# Reading a nanobody interface on ribosomal protein bL21

Our target was the bacterial large ribosomal subunit protein bL21: MIAVIETSGRQYIVEEGKKIVLQRVKKRNGDAVVFDKVLLISGTGAFEVGNPYLSKASVTGKIVRDTKKKITVWKFKSKVRYRKKKGYTNNYSEVLIESIKH

Our starting binder was this nanobody: QVQLQESGGGLVQAGGSLRLSCAASGYTEGIAGMGWYRQAPGKEREFVAAIIGDVFTDYADSVKGRFTISRDNAKNTVYLQMNSLKPEDTAVYYCAAVKLSGIRKRYWGQGTQVTVSS

Predicted structure:
């Protein structure tokens, strides 16, 4: 069974027992998360499609770890010999998908 | 707005193979997934296989290891390779597609008959 969920303005393809990587959620490792904006479920008698969401569907998961990635962005302004190095830290959560309910 | 055309059905002996094709035409932008369903006489339509986002595949337990779903890189055609066919696989096979962008909608083909003789 595959589902498509929407969270934080992005869509994710999820399967039970698999991990996904999301923008950081404000929860600790081991905490439960529930995704109630489900767009699509596959693996039943038909594709189930939300309009806009499947109101009886939910996806539950568990926070496995928080991860951080530092990105460096070079910026070059036109007609001025200027380069600006910017460091960004992007915070992510790994979520183990535990169940897809429909 | 999306038309689905199945082909590749027919009569085959048990243990044989078939490859089904499903071509999507019309307004195909925003197709998020495609799949195969089947209906045997007197039974409800059941899931066979799906491909979502070009790489995420799922199969019914009854066909795992025998059937393989794939998608053409041009993104308008999905295939079902059916190996080690059994009489229990006899059904009308329907292609389905789903759009999640814009108006979210599900589409069905008209079906193709697969008959597996013992």
């Amino acid at each position: 069974m595959i589902a498509v969920i929407e969270t934080s303005g992005r869509q994710y393809i999820v399967e039970e027992g698999k991990k996904i990587v999301l923008q950081r959620v404000k929860k600790r490792n081991g905490d439960a998360v529930v995704f109630d904006k489900v767009l699509l479920i596959s693996g039943t008698g038909a594709f189930e499609v939300g309009n806009p969401y499947l109101s009886k569907a939910s996806v539950t998961g568990k926070i496995v770890r928080d991860t951080k990635k530092k990105i460096t962005v070079w910026k070059f302004k036109s007609k001025v010999r200027y380069r600006k190095k910017k460091g960004y830290t992007n915070n992510y959560s790994e979520v183990l998908i535990e169940s897809i309910k429909h | 707005q999306v038309q689905l055309q199945e082909s590749g059905g027919g009569l085959v002996q048990a243990g044989g193979s078939l490859r089904l094709s499903c071509a999507a035409s019309g307004y195909t932008e925003g197709i998020a997934g495609m799949g195969w369903y089947r209906q045997a006489p007197g039974k409800e339509r059941e899931f066979v296989a799906a491909i979502i986002g070009d790489v995420f595949t799922d199969y019914a337990d009854s066909v795992k290891g025998r059937f393989t779903i794939s998608r053409d890189n041009a993104k308008n055609t999905v295939y079902l390779q059916m190996n080690s066919l059994k009489p229990e696989d006899t059904a009308v096979y329907y292609c389905a597609a789903v759009k999640l962008s814009g108006i979210r909608k599900r589409y069905w083909g008209q079906g193709t008959q697969v008959t597996v003789s013992s």

The site combined strands bearing the target's I2, V4, I13, L39, L40 and V49 with a loop carrying its G43 to F47. Numbering runs sequentially along each chain, without an antibody scheme. Both chains have an F47, so keep the two apart.

All the structures and binding outcomes you will meet were computed, and none was measured. Each trial made substitutions in the binder and was compared with the parent, the best design up to then.

## CDR2 and the edge of the strands

Trial 1 combined G53D in CDR2 with A97S in CDR3. The glycine had grazed the target's I13, and the alanine the target's F47. The variant was a much poorer predicted binder. D53 lay against I13, S97 made no lasting contact, and the binder's I52 lost I13. A charge beside a hydrophobic side chain may have been costly, though either substitution could have been responsible.

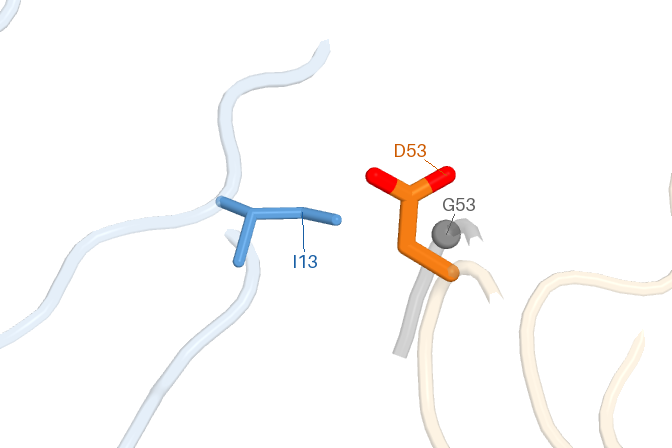
G53D beside the target's I13, with the old side chain gray, the new one orange and target residues blue. Throughout, dashed lines are the polar contacts of just the one model drawn; only those that persist from model to model count as bonds in the text.

Trial 2 changed the same glycine alone, with G53R. This was predicted to weaken binding. The arginine reached I13 and hydrogen-bonded to the target's Q11, but the binder's D58 lost the target's I2, and its W108 lost A46. Perhaps a side chain here, of either charge, nudged the binder out of place.

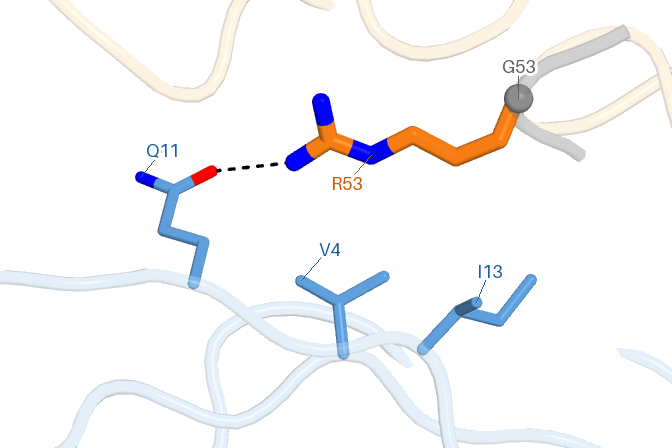
G53R with the target's V4, Q11 and I13.

## Around the target's F47

Trial 3 brought T57Y, A97H, V98L and R106L. T57 had brushed the target's I2 and E15, and A97 its F47. V98 had rested on L40, F47 and V49, while R106 touched A46 and F47 and hydrogen-bonded to the latter's backbone. The modelled interface deteriorated sharply, and no reliable binding pose emerged. Leucine could not have supplied arginine's side-chain hydrogen bonds, but that was only one of several suspects.

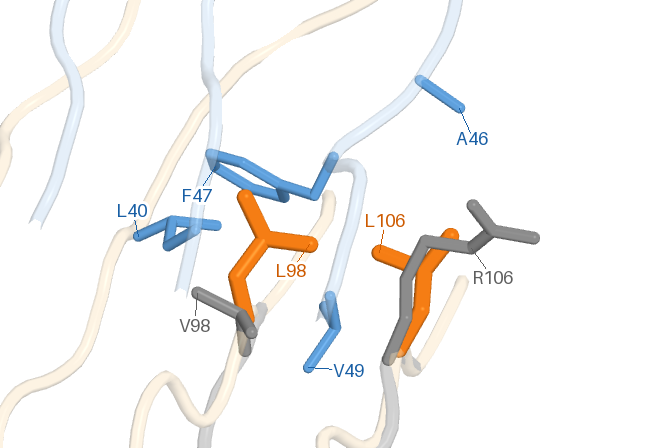
V98L and R106L, laid onto the parent's pose, with the target's L40, A46, F47 and V49.

Trial 4 tried G33F, F56W, L100M and K105V. G33 had skimmed the target's F47, and K105 its V49. F56 had covered I13 and E15, and L100 had met V4, L39 and L40. Predicted binding weakened greatly, and the binder could not be placed with confidence. The larger rings may have crowded the interface.

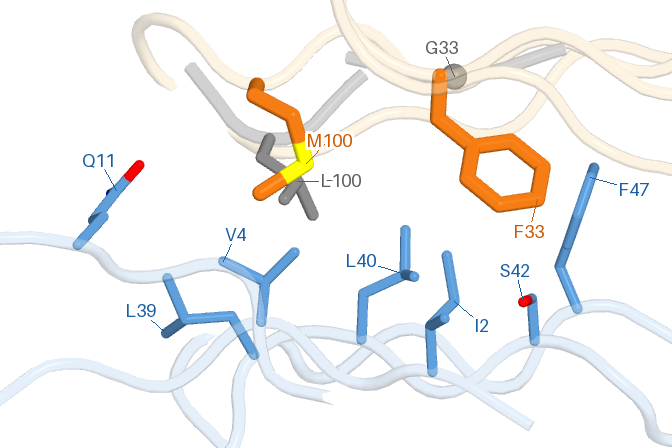
L100M and G33F with target residues including V4, L39, L40 and F47.

## The hydrophobic patch at the target's I2 and I13

Trial 5 was simply I52V. This CDR2 isoleucine had touched the target's I2, I13, L40 and F47. The variant was a better predicted binder and became the parent. Valine kept only I2 and I13, so added contact did not explain the gain. A shorter hydrophobic side chain may have fitted more comfortably.

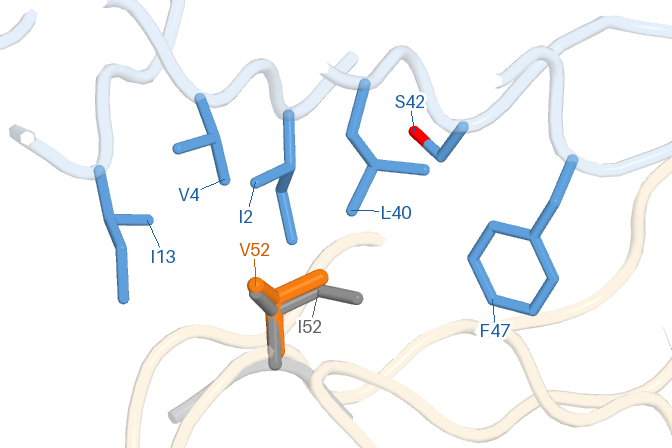
I52V with target residues including I2, I13, L40 and F47.

Trial 6 combined A32Q, V52T, G53Y and F56Y. A32 had no persistent contact, V52 sat on the target's I2 and I13, G53 grazed I13, and F56 lay over I13 and E15. The result was a far poorer predicted binder, without a dependable pose. New polar groups near those isoleucines were a plausible cause, as was bulk at position 53.

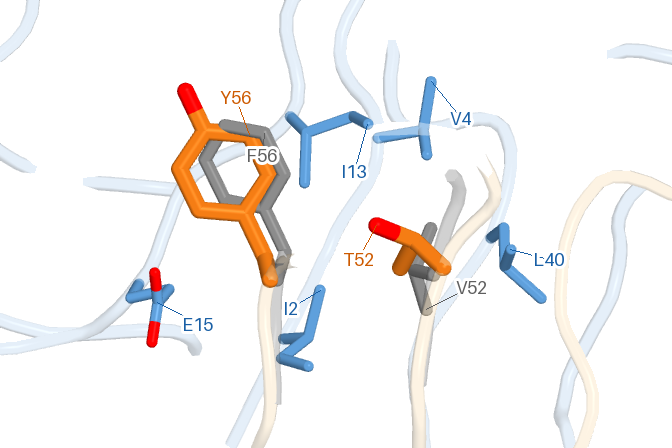
F56Y and V52T, laid onto the parent's pose, with target residues including I2, I13 and E15.

Trial 7 paired V52T and V98L, whose valines had the hydrophobic contacts we just saw, with A50L and K105S. A50 had rested on the target's F47. In this parent, K105 touched V49 and hydrogen-bonded to N51 and the G50 backbone. The modelled interface deteriorated badly, leaving no trustworthy pose. The leucines may have overfilled the space around the target's F47, although nothing isolated their effect.

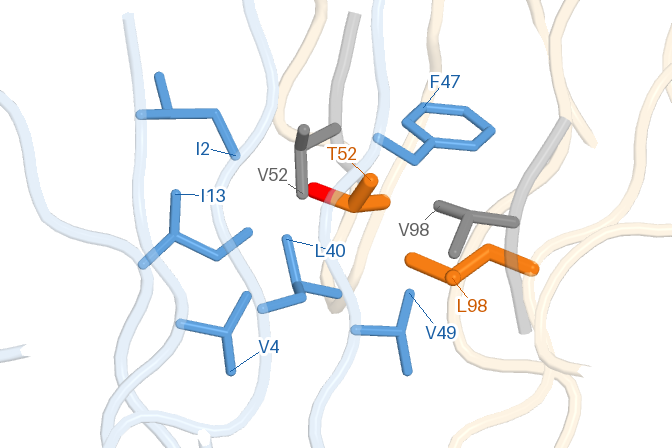
V98L and V52T with target residues including I2, I13, F47 and V49.

## The backbone from the target's S42 to P52

Trial 8 introduced A32I, G33A, D58H and R104N. Neither A32 nor, in this parent, R104 had a stable contact. G33 skimmed the target's F47, and D58 touched M1 and I2, hydrogen-bonding to the M1 backbone. Together, the substitutions were predicted to strengthen binding, and all were carried forward.

I32 now brushed the target's V4, I13 and L40, and A33 settled against its F47. H58 met I2, S42 and G43, hydrogen-bonding to both the side chain and backbone of S42. N104 touched V49 and bonded to the backbone of G50 and P52. The binder's Y37 also gained a bond to the G45 backbone, as its R45 lost one. Better packing and well-placed polar groups probably both helped, but the credit belonged to the set.

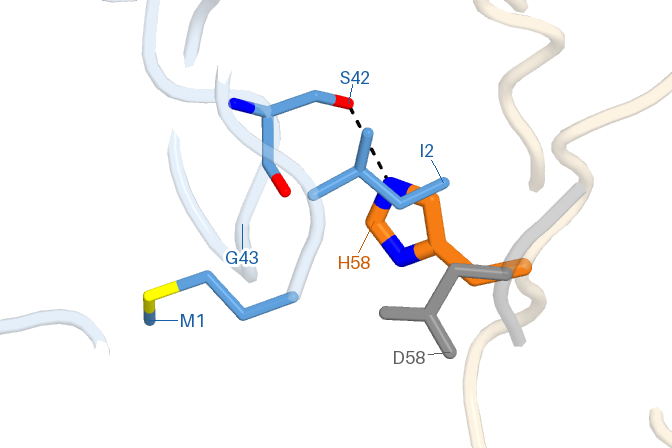
D58H with the target's M1, I2, S42 and G43.

Trial 9 made N104L, replacing the asparagine that bonded to the target's G50 and P52. Predicted binding became much weaker. Leucine touched L39 and V49 but made neither bond, and the binder's Y37 lost its hold on G45 and A46. Since the two side chains are similar in size, the amide's hydrogen bonding was probably what mattered.

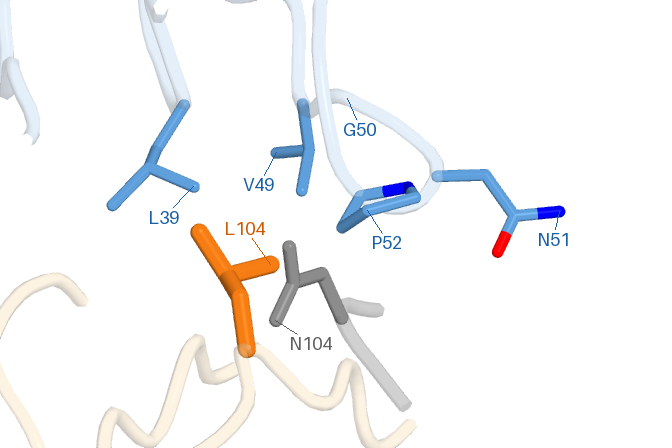
N104L with the target's L39, V49, G50, N51 and P52.

## CDR3, CDR1 and the hydrophobic centre

Trial 10 combined T57G and L100K. T57 had only light contact with the target's I2 and E15, while L100 rested on V4 and L39. The variant was a much poorer predicted binder, and its placement was uncertain. Lysine may have put a charge on a greasy patch, or glycine may have loosened CDR2.

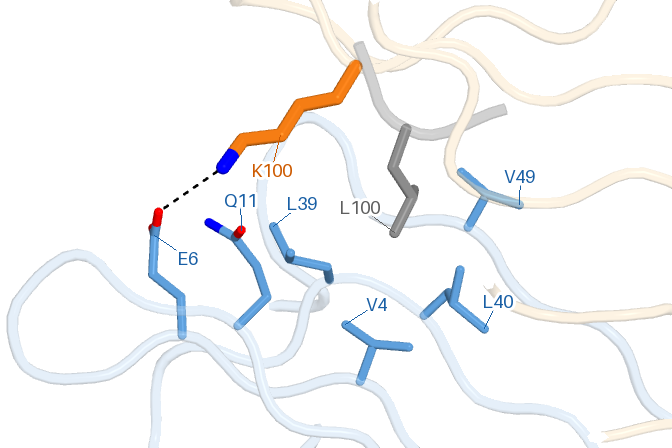
L100K with target residues including V4, L39 and L40.

Trial 11 made M34F in CDR1 and S101G in CDR3. M34 had just reached the target's F47, and S101 had no lasting contact. The modelled interface improved, and this became the parent. F34 was still only in glancing contact and G101 held nothing, so the contacts offered no explanation. Internal packing or loop shape might have changed.

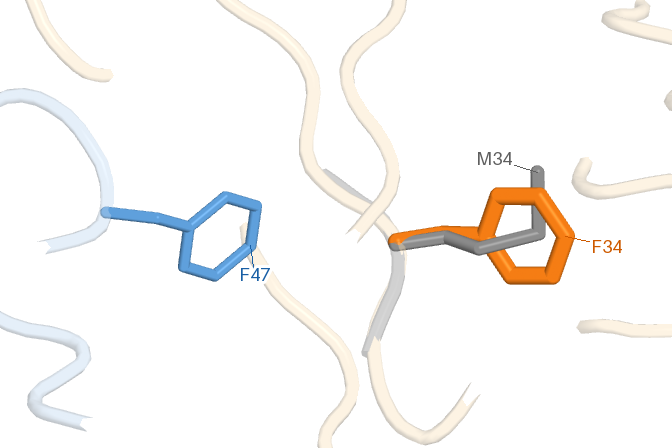
M34F near the target's F47.

Trial 12 tried G35S and L100M. G35 had grazed the target's F47, and L100 still sat on V4 and L39. These substitutions were predicted to weaken binding severely. S35 pressed against the target's F47, M100 had no steady partner, and the binder's Y37 lost its bonds to the backbone of that F47 and G45. Serine may have displaced the target loop, or flexible methionine may have anchored less well.

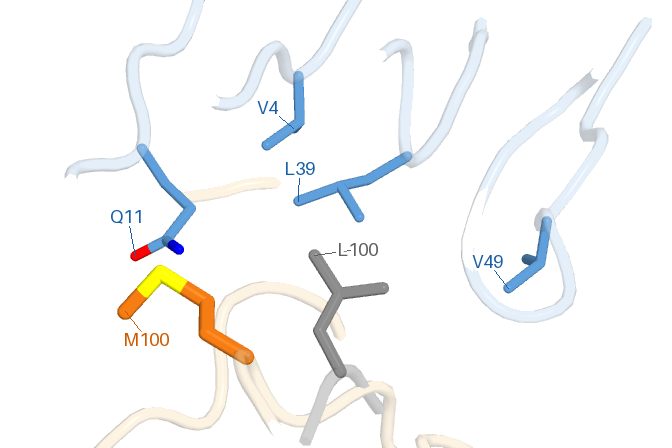
L100M with the target's V4, Q11, L39 and V49.

## The rim of the site and the binder's core

Trial 13 was N104Y. The asparagine had touched the target's V49 and bonded to G50 and P52, with its own backbone bonding to N51. Tyrosine gave a far poorer predicted binder. It made no sustained contact, the binder's Y37 lost its bond to the target's F47, and L100 left V4. Like leucine, it apparently could not stand in for a compact amide.

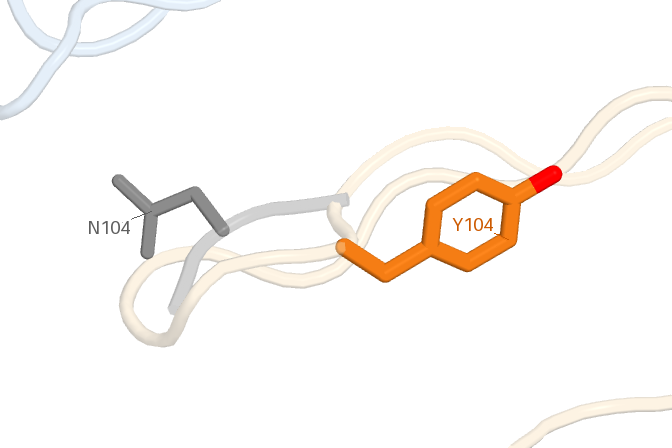
N104Y, with the parent laid onto the new pose and no target residue close enough to draw.

Trial 14 made F34L, where phenylalanine had only brushed the target's F47. The modelled interface deteriorated greatly. Leucine had no steady contact, the binder's Y37 lost its bond to G45, and the binder's F47 came off the target's T44. With methionine and leucine both appearing in poorer predicted binders, the ring may have helped by supporting the binding face from within.

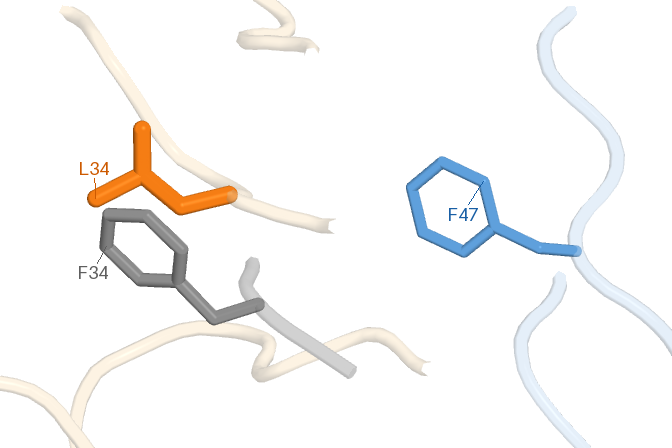
F34L near the target's F47.

Trial 15 combined the reversion H58D with R106L. H58 had touched the target's I2 and G43 and bonded to S42, while R106 lay on the target's F47 and bonded to its backbone. Binding was predicted to weaken. D58 kept I2 but exchanged S42 for the M1 backbone, and L106 kept the packing without the bond. Either lost polar link could have mattered.

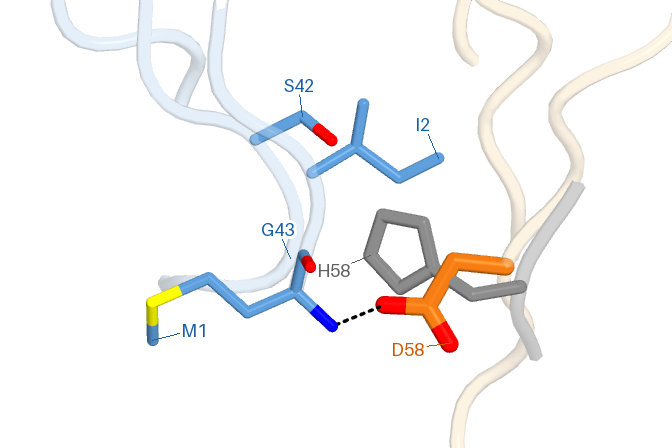
H58D with the target's M1, I2, S42 and G43.

Trial 16 was F56N, replacing a ring that spanned the target's I2, I13 and E15. This was a much poorer predicted binder. Asparagine reached only I2, and the binder's Y37 slipped from A46 and lost its bond to G45. A small polar side chain probably could not cover this largely hydrophobic patch.

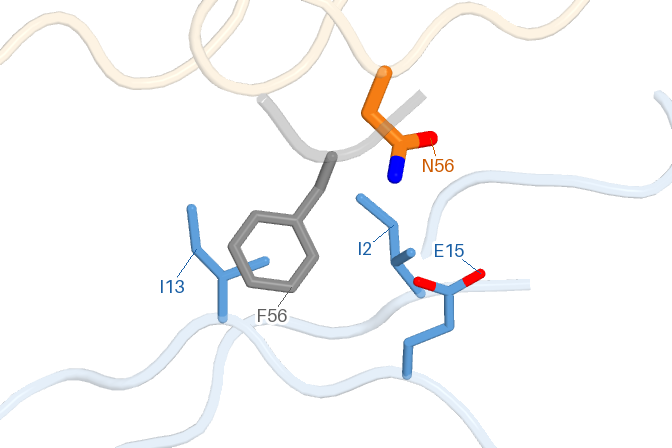
F56N with the target's I2, I13 and E15.

## The whole interface

The best design came from trial 11 and carried A32I, G33A, M34F, I52V, D58H, S101G and R104N. It was a far better predicted binder than the start, with a confidently modelled interface.

Here is its sequence: QVQLQESGGGLVQAGGSLRLSCAASGYTEGIIAFGWYRQAPGKEREFVAAIVGDVFTHYADSVKGRFTISRDNAKNTVYLQMNSLKPEDTAVYYCAAVKLGGINKRYWGQGTQVTVSS

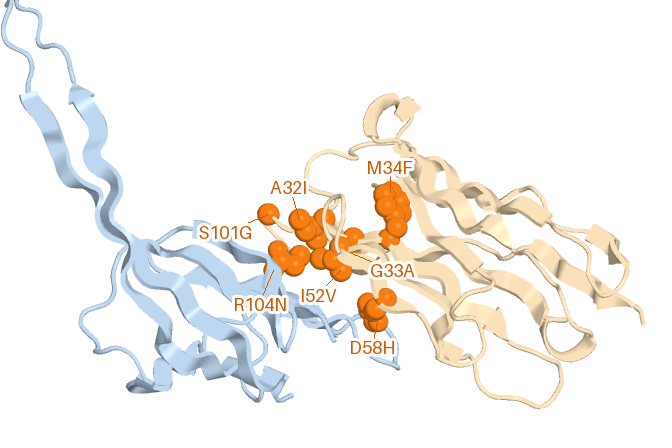
The final complex, with the target pale blue, the binder pale orange and side chains that differ from the start as orange spheres.

So what did this target want? The predictions favored compact hydrophobic side chains around the target's F47, supplied by the binder's A33, A50, A96 and V98. They favored the binder's V52 and aromatic F56 over the target's I2 and I13, and its L100 against V4 and L39, with F34 as a likely internal support.

Around that centre, they favored hydrogen bonds to the target's backbone: the binder's Y37 to G45 and F47, R106 to F47, H58 to S42, and N104 to G50 and P52.

They disfavored leucine or tyrosine at binder position 104, leucine at 34, asparagine at 56 and arginine in place of G53. Bulk around the target's F47, and polarity or charge at binder positions 52 and 100, also looked unfavorable, though those were only ever tried alongside other substitutions.